Mutating a nanobody against a TfoX N-terminal domain-containing protein

The target was a TfoX N-terminal domain-containing protein from Paraburkholderia.

Target sequence: MDASRLEHSAALLVALRVAACRHDRIVERKVFGCPSFFVGQRMMACVYGEQIALKLPQLAVTALLETHGCTVFQPFGRRPMPRWLAFGADSPAFASLEDLFEESLSFVSELPTKE

Starting nanobody, numbered sequentially along the chain: QLQLVESGGGLVQAGGSMRLSCAASGFSEDEAVGWHRQAPGKQRELVAKILGRITLYDDSVKGRFTISRDNTKNTVYLQMNSLKVEDTAVYYCAALRQTSGRIKYYWGQGTQVTVSS

Computed backbone of the complex, before any changes:
């Protein structure tokens, strides 16, 4: 699949922007054409096609995979990203997007800095 | 290890309310706890889940059921309102816990909920 031609959901991007705007330290950038959200130098969230993807603690990913519409994020036909949960607008997880976004922000902000 | 005991099930008329309790031998802030149900002839299905402040509900129960957690009592509750005959099932408490880098599931024995018309 040619990632440069993948159309990303405008509705999901608006939803992520609403969650992100509650926090002044979040920066939006494109990464391989995907609208992506960063705290510092670390990506924490993105839109990929009809999915939101969030970096979360492993327990949270494992627990949420039981929710229909939730999968491990696997962009561009590459290896699954095991700490990244993906879901669309029709998943029950989408109803909790703001809380999940804050969980992702907290998790990514606490990751150790490599020397 | 983690022990889960459900209580509060029984017989209730349609339109009624019931609260299920899931008492644990010990919860920490890191468990994901949920309620599942299994009706006769059907597969077990997730009803509600709580992880920290995050709550998730199956669409069939959204607005009628509320999951909550009381860490001082090591108990998770499922408040069920506006009950329907279709809610008749055995309800199971389940917890997902991470200990020493391992993630493990724990299940209760189940409690019967019967909704009569």
């Amino acid at each position: 699949m040619d990632a440069s031609r993948l159309e990303h959901s405008a509705a999901l991007l608006v939803a992520l922007r609403v969650a992100a705007c509650r926090h002044d330290r979040i920066v939006e950038r494109k990464v391989f054409g995907c609208p992506s959200f960063f705290v510092g130098q670390r990506m924490m969230a993105c839109v990929y096609g009809e999915q939101i993807a969030l970096k979360l603690p492993q327990l949270a990913v494992t627990a949420l995979l039981e929710t229909h519409g939730c999968t491990v994020f696997q962009p561009f036909g590459r290896r699954p990203m095991p700490r990244w949960l993906a879901f669309g607008a029709d998943s029950p997880a989408f109803a909790s997007l703001e809380d999940l976004f804050e969980e992702s922000l907290s998790f990514v902000s606490e990751l150790p800095t490599k020397e | 290890q983690l022990q889960l005991v459900e209580s509060g099930g029984g017989l209730v008329q349609a339109g009624g309310s019931m609260r299920l309790s899931c008492a644990a031998s010990g919860f920490s802030e890191d468990e994901a706890v949920g309620w599942h149900r299994q009706a006769p002839g059907k597969q077990r299905e997730l009803v509600a889940k709580i992880l920290g402040r995050i709550t998730l509900y199956d669409d069939s129960v959204k607005g009628r059921f509320t999951i909550s957690r009381d860490n001082t009592k090591n108990t998770v509750y499922l408040q069920m309102n506006s009950l329907k005959v279709e809610d008749t099932a055995v309800y199971y408490c389940a917890a997902l816990r991470q200990t020493s880098g391992r993630i493990k599931y724990y299940w209760g024995q189940g409690t019967q909920v019967t909704v009569s018309s």

All the structures and binding effects described here came from prediction, and none was measured.

The first candidate put Gln98→Glu into the starting nanobody and was predicted to bind about as strongly as before. Both side chains only grazed the target's Leu59 from CDR3, which probably left the new charge little to act on. The starting design remained the template, meaning the best design so far and the basis for the next candidate.

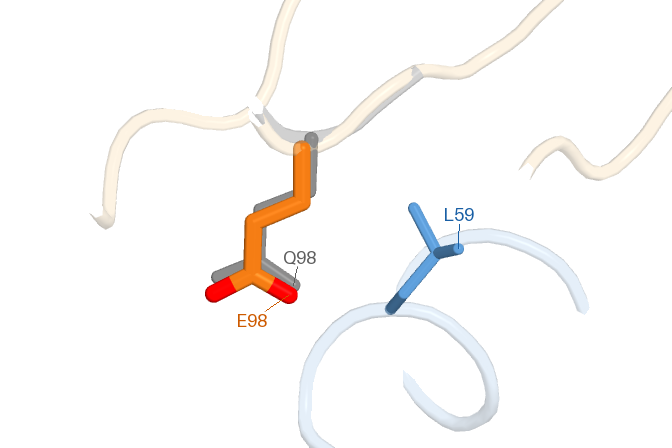
Gln98→Glu beside target Leu59, with the old side chain in gray, the new one in orange and the target in blue. Here and below, any dashes link polar atoms that lie close in one sampled model; the text counts only contacts that most of the models share.

With Leu56→His, predicted affinity fell far below the template's. Leu56, in CDR2, had rested against the target's Leu64 and Ala93, and the histidine variant could not be placed reliably on the target. A polar ring was probably a poor match for that nonpolar patch.

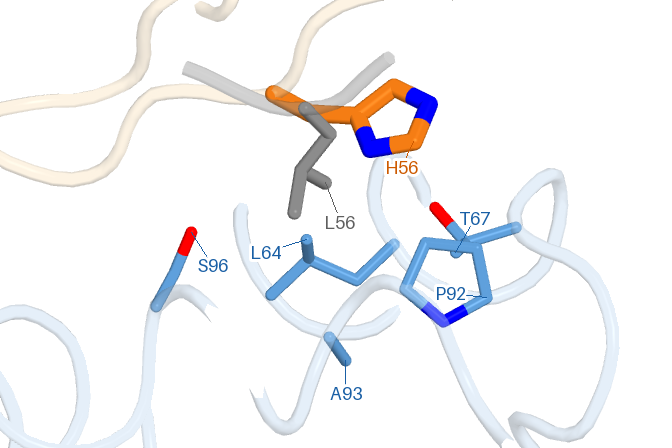
Leu56→His with target Leu64, Thr67, Pro92, Ala93 and Ser96.

On the next prediction, Leu96→Lys made binding much weaker. This CDR3 leucine had lain against Thr62 and Ala63 on a target helix, and with lysine no dependable binding arrangement emerged. Burying a charge where a hydrocarbon side chain had fitted was a plausible cost.

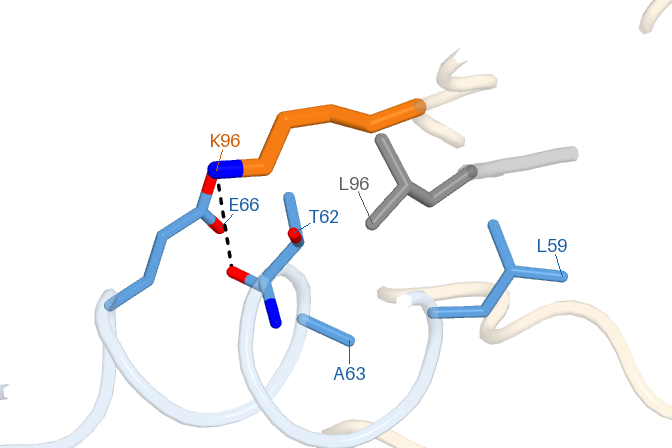
Leu96→Lys with target Leu59, Thr62, Ala63 and Glu66.

As far as modelled binding went, Ile103→Thr in CDR3 was detrimental. Isoleucine had covered the target's Gln58, Leu59 and Thr62, whereas the shorter, more polar threonine only brushed the latter two, suggesting that the position needed nonpolar reach. The salt bridge from binder Arg53 to target Glu102 also disappeared.

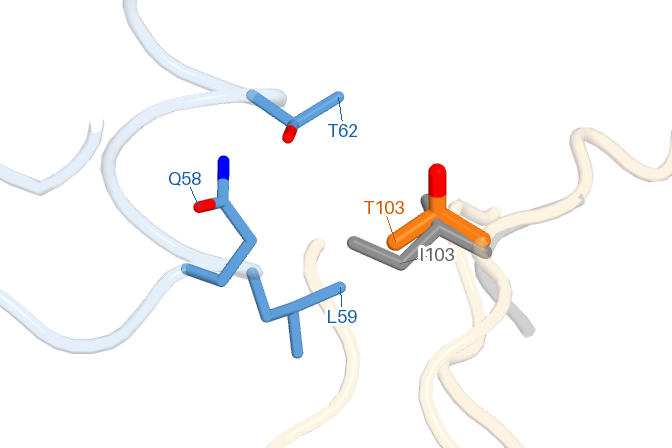
Ile103→Thr with target Gln58, Leu59 and Thr62.

Ile54→Asn in CDR2 and Tyr105→Asp in CDR3 together gave what was expected to be a far poorer binder. Asn54 kept isoleucine's contacts with the target's Asp99 and Leu100 and added a hydrogen bond to its Glu103. Asp105, however, lost tyrosine's packing and hydrogen bond with target Glu66, whose like charge may have repelled it. Binder Arg53 also lost its bridge to target Glu102. Neither mutation could be blamed alone.

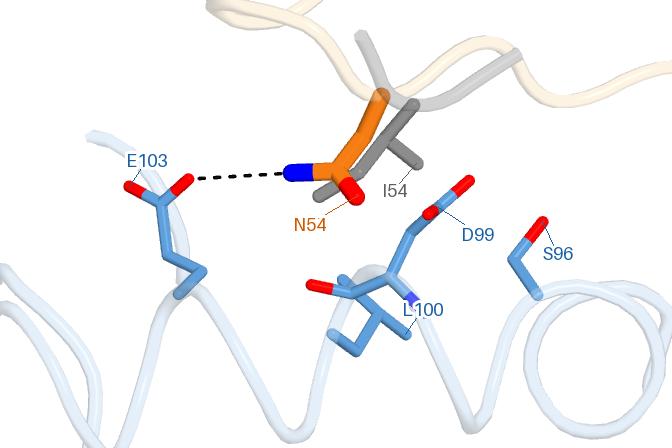
Ile54→Asn with target Ser96, Asp99, Leu100 and Glu103.

The candidate carrying Leu56→Asp and Tyr57→Pro in CDR2 was computed to bind far less strongly than the template. Leu56 had sat against target Leu64 and Ala93, and Tyr57 had skimmed target Pro92, but the variant yielded no trustworthy complex. Either a charge on the nonpolar patch or proline's restriction of the backbone could have been responsible.

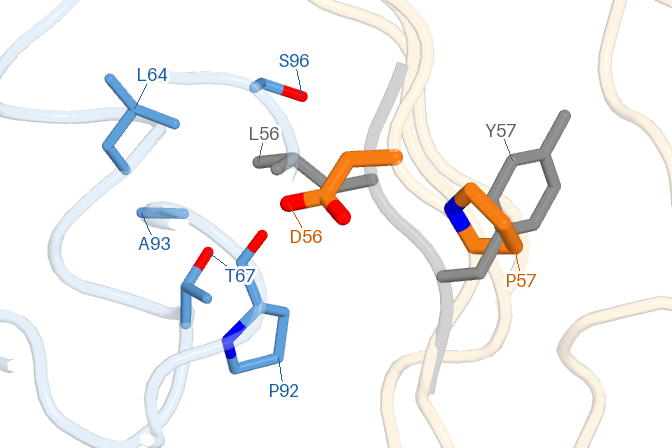
Leu56→Asp and Tyr57→Pro, laid onto the template's pose, with target Leu64, Pro92 and Ala93.

With Leu56→Ile and Arg97→Lys, predicted affinity stayed about level, so the template was unchanged. Isoleucine kept the target's Leu64 and Ala93 and also reached its Thr67 and Pro92, while either residue at CDR3 position 97 only grazed target Leu59. Binder Lys49 gained a hydrogen bond to the backbone of target Ala63, but binder Arg53 lost its bridge to target Glu102. The gains and the loss may have cancelled.

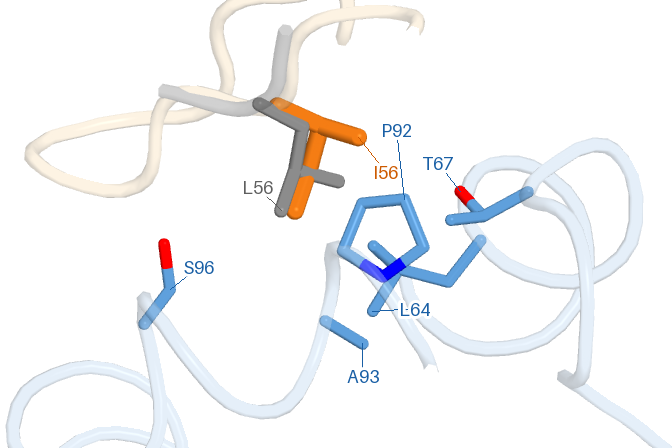
Leu56→Ile with target Leu64, Thr67, Pro92, Ala93 and Ser96.

According to the prediction, Asp30→Gly in CDR1 made little difference to binding, and it was not kept. The position had only glancing contact with target Leu59 before and after, so the acidic side chain apparently contributed little.

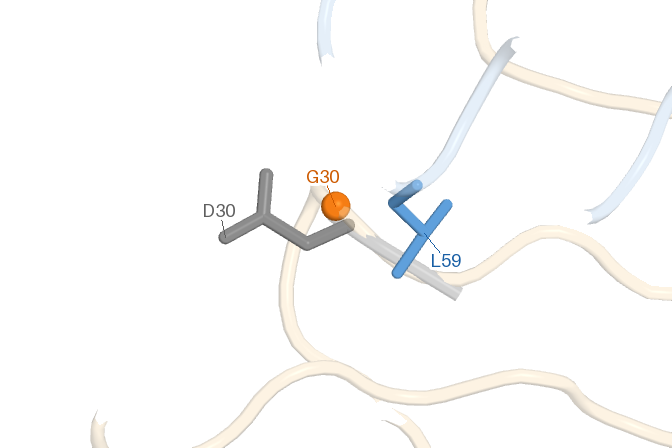
Asp30→Gly beside target Leu59.

For computed binding, the pairing of Ala32→Tyr in CDR1 with Leu96→Asn was highly detrimental. Alanine had hardly met the target's Leu59 and Ala63, while tyrosine pressed against both and against its Ala60. Binder position 96 kept target Ala63 but exchanged Thr62 for Leu59. The added contact did not explain the decline, though crowding by the ring or burial of a polar amide might have contributed.

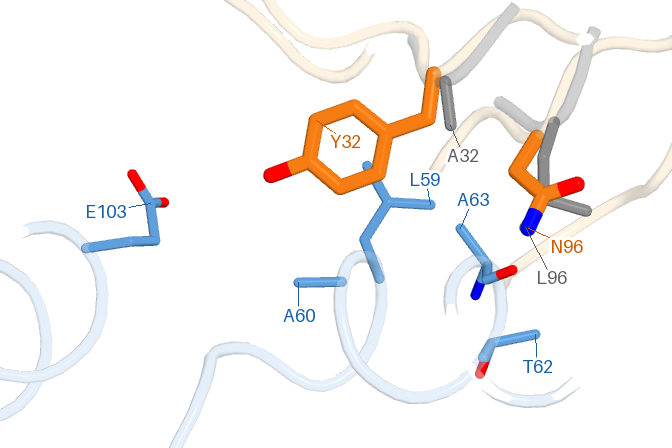
Leu96→Asn and Ala32→Tyr with target Leu59, Ala60, Thr62 and Ala63.

Ala32→Ser with Tyr105→Phe gave a poorer predicted binder than the template. Serine, like alanine, lightly touched target Leu59 and Ala63. Phenylalanine still lay against target Glu66 but lacked the hydroxyl that had hydrogen-bonded to it. This candidate alone could not show which change mattered.

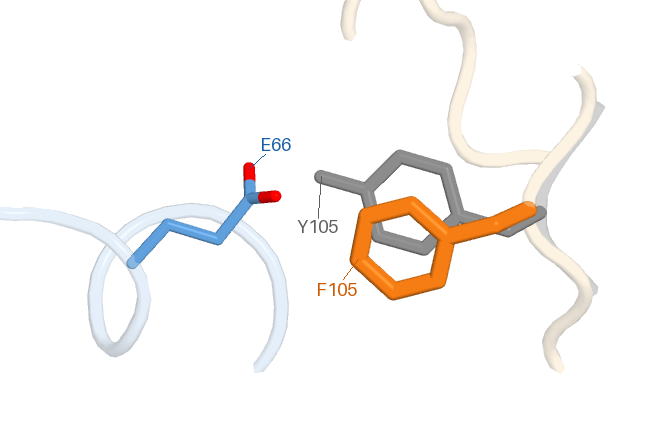
Tyr105→Phe beside target Glu66.

The candidate with only Tyr105→Phe was modelled to bind about as strongly as the template, which stayed in place. The ring again held its contact with target Glu66 without the hydrogen bond, so that bond seemed dispensable. The previous loss therefore pointed to Ala32→Ser, alone or in combination, although serine's contacts offered no explanation.

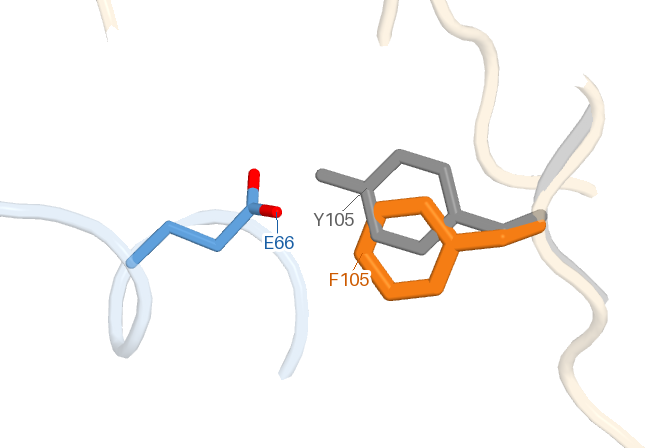
The single mutation Tyr105→Phe beside target Glu66.

With Leu96→Tyr, predicted affinity dropped sharply. Where leucine had fitted against target Thr62 and Ala63, tyrosine left the nanobody without a convincing placement. Taken with the lysine and asparagine candidates, this suggested a site suited to a medium-sized, nonpolar side chain.

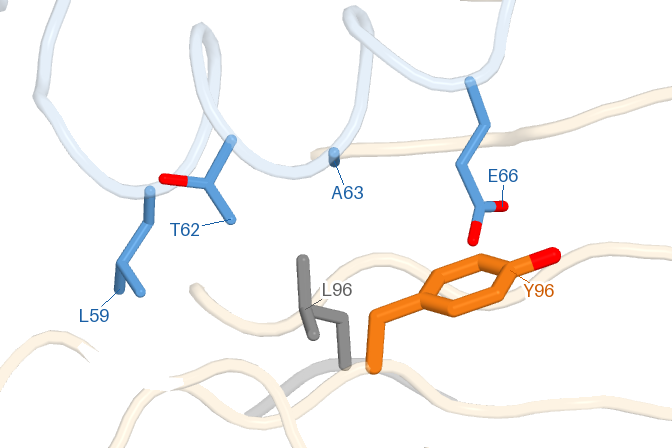
Leu96→Tyr with target Leu59, Thr62, Ala63 and Glu66.

In the model, Leu56→Phe made binding weaker. Phenylalanine retained the target's Leu64 and Ala93 and extended to its Ser96 and Leu100. Touching more of the target did not help, perhaps because a broad, rigid ring fitted the patch less comfortably than a branched chain.

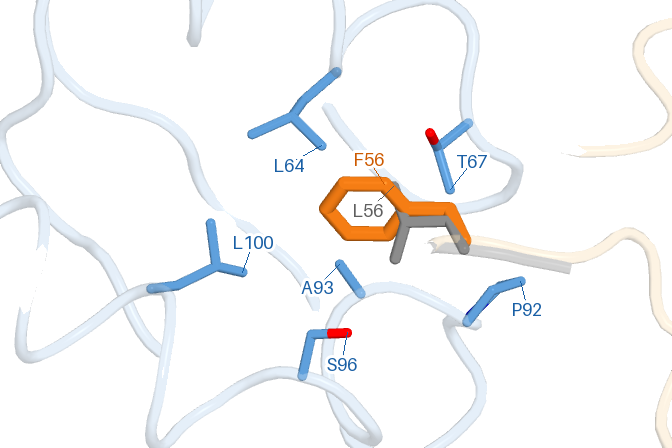
Leu56→Phe with target Leu64, Ala93, Ser96 and Leu100.

For predicted binding, Gly52→Lys in CDR2 together with Arg102→Ile in CDR3 was beneficial, and this candidate became the template. Glycine had made no lasting contact, but lysine lay along target Glu103 and formed a salt bridge with it. Binder position 102 had no consistent target contact in either form. The new charge pair was the likelier cause, though neither mutation was tried alone.

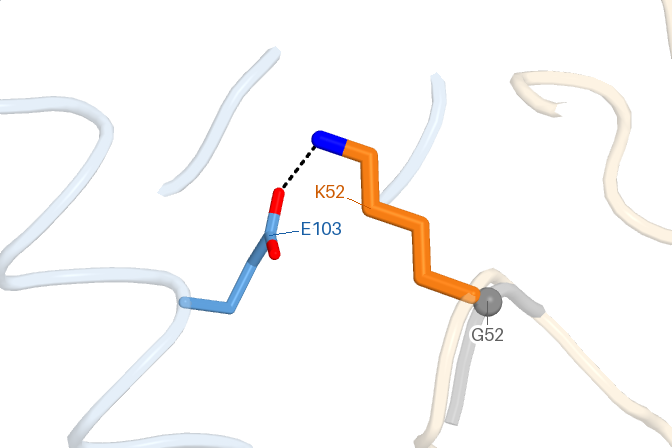
Gly52→Lys beside target Glu103.

Leu56→Ile on this new template gave what was expected to be a better binder, and it too was carried forward. Isoleucine preserved the contacts with target Leu64 and Ala93 and added target Thr67. It is the same size as leucine but branches closer to the backbone, which may have suited the patch. Its earlier, neutral appearance had included Arg97→Lys and used a different template.

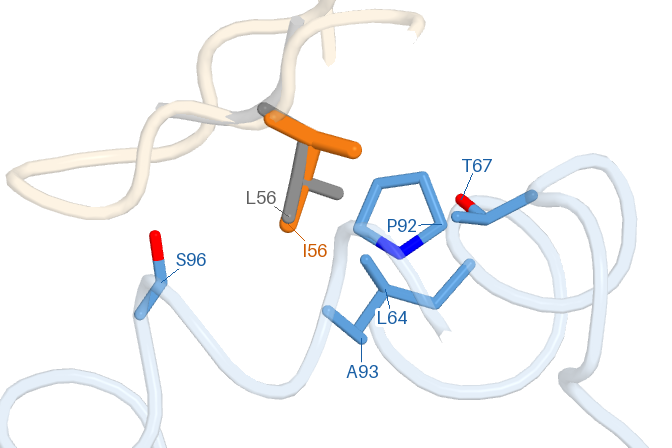
Leu56→Ile among target Leu64, Thr67, Pro92, Ala93 and Ser96.

The candidate combining Ile56→Arg and Tyr105→Arg was predicted to bind far less strongly than the template. Isoleucine had nestled against target Leu64, Thr67 and Ala93, and tyrosine against target Glu66, but the variant had no reliable docked structure. Arginine might in principle have paired with that glutamate, while a long, charged chain at binder position 56 was probably hard to accommodate.

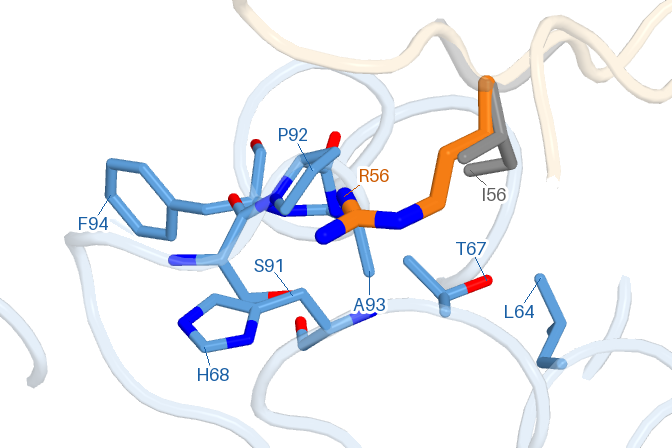
Ile56→Arg, laid onto the template's pose, with target Leu64, Thr67, His68 and Ala93.

With Glu31→Asp in CDR1 and the reversion Ile56→Leu, computed affinity diminished. Either acid at position 31 merely brushed target Leu59. Leucine kept target Leu64 and Ala93 but gave up Thr67, and binder Arg53 lost a salt bridge that the template made with target Asp99. This agreed with a preference for isoleucine, without excluding an effect of Glu31→Asp.

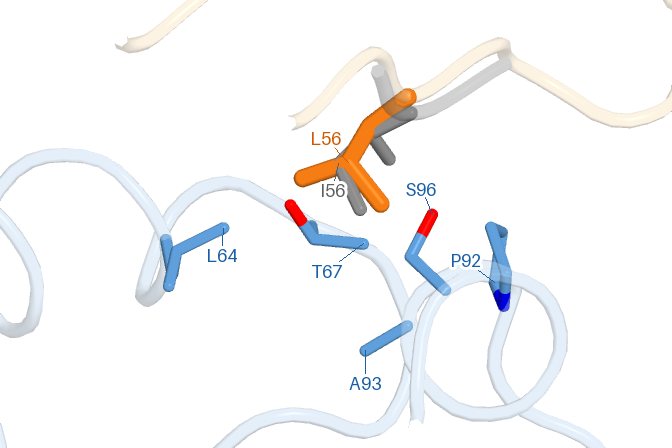
Ile56→Leu with target Leu64, Thr67, Pro92, Ala93 and Ser96.

Ile56→Phe was predicted to make binding much weaker. The ring held on to target Leu64 and Ala93 and again reached Ser96 and Leu100, but it lost target Thr67. Phenylalanine had now trailed both branched residues, suggesting that shape mattered here as well as hydrophobicity.

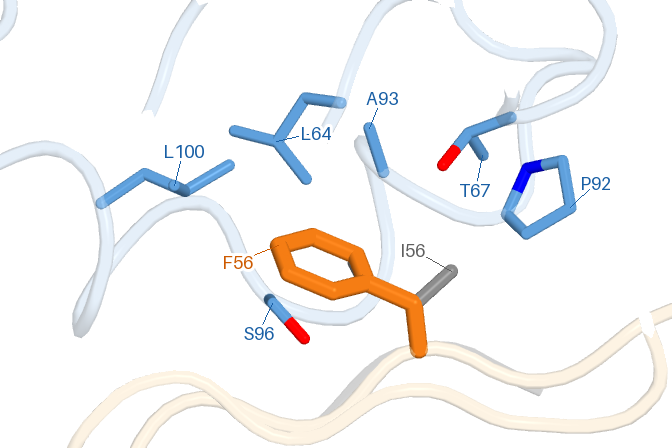
Ile56→Phe with target Leu64, Thr67, Ala93, Ser96 and Leu100.

As for modelled binding, Arg97→Lys by itself was neutral and was not adopted. Both positive side chains stayed at the fringe of target Leu59. Binder Lys49 again gained a hydrogen bond to the backbone of target Ala63, with no evident benefit.

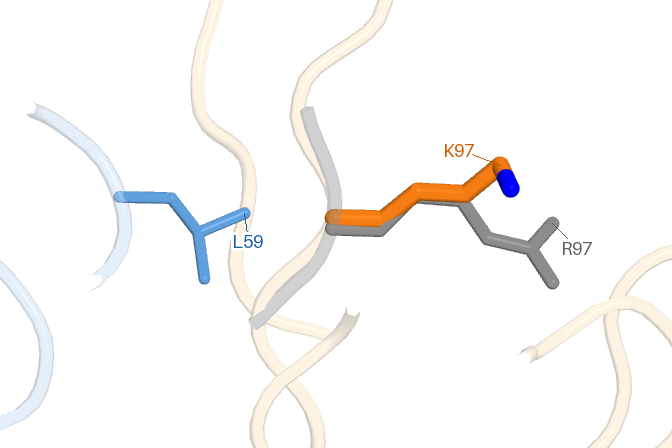
Arg97→Lys beside target Leu59.

The best design overall carried Gly52→Lys, Leu56→Ile and Arg102→Ile. It was predicted to bind far better than the starting nanobody, and its interface was modelled with confidence.

Final sequence: QLQLVESGGGLVQAGGSMRLSCAASGFSEDEAVGWHRQAPGKQRELVAKILKRITIYDDSVKGRFTISRDNTKNTVYLQMNSLKVEDTAVYYCAALRQTSGIIKYYWGQGTQVTVSS

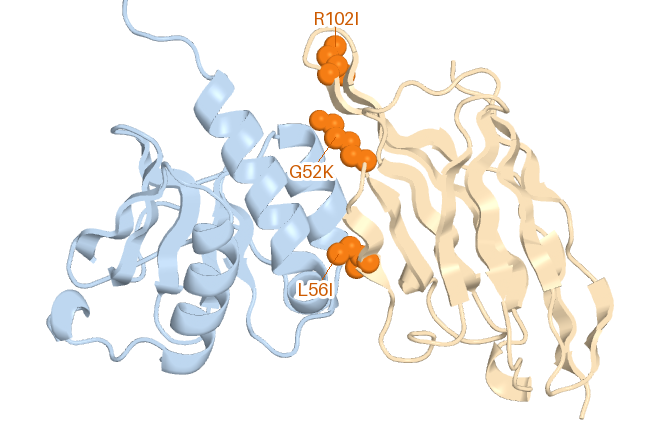
The whole final complex, with the target in pale blue, the binder in pale orange and the side chains that differ from the start as orange spheres.

Against this target, the predictions favored an interface carried by CDR2 and CDR3, with medium-sized aliphatic side chains on a largely helical surface. Isoleucine did best at binder position 56, against target Leu64, Thr67 and Ala93. Binder Leu96 and Ile103 together covered target Gln58, Leu59, Thr62 and Ala63, while binder Leu51 met target Ala60 and binder Ile54 met target Asp99, Leu100 and Glu103. At binder position 105, either tyrosine or phenylalanine served against target Glu66.

The favored design also set positive charges opposite the target's acids, with binder Lys49 at Glu66, binder Lys52 at Glu103, and binder Arg53 at Asp99 and Glu102. Of these, only Lys52 was compared with an alternative. The predictions argued against charged, polar or aromatic residues at binder positions 56 and 96 and against a smaller, polar one at 103. Less certainly, since the mutations came in pairs, they also discouraged putting a charge at 105 or replacing the binder's Ala32.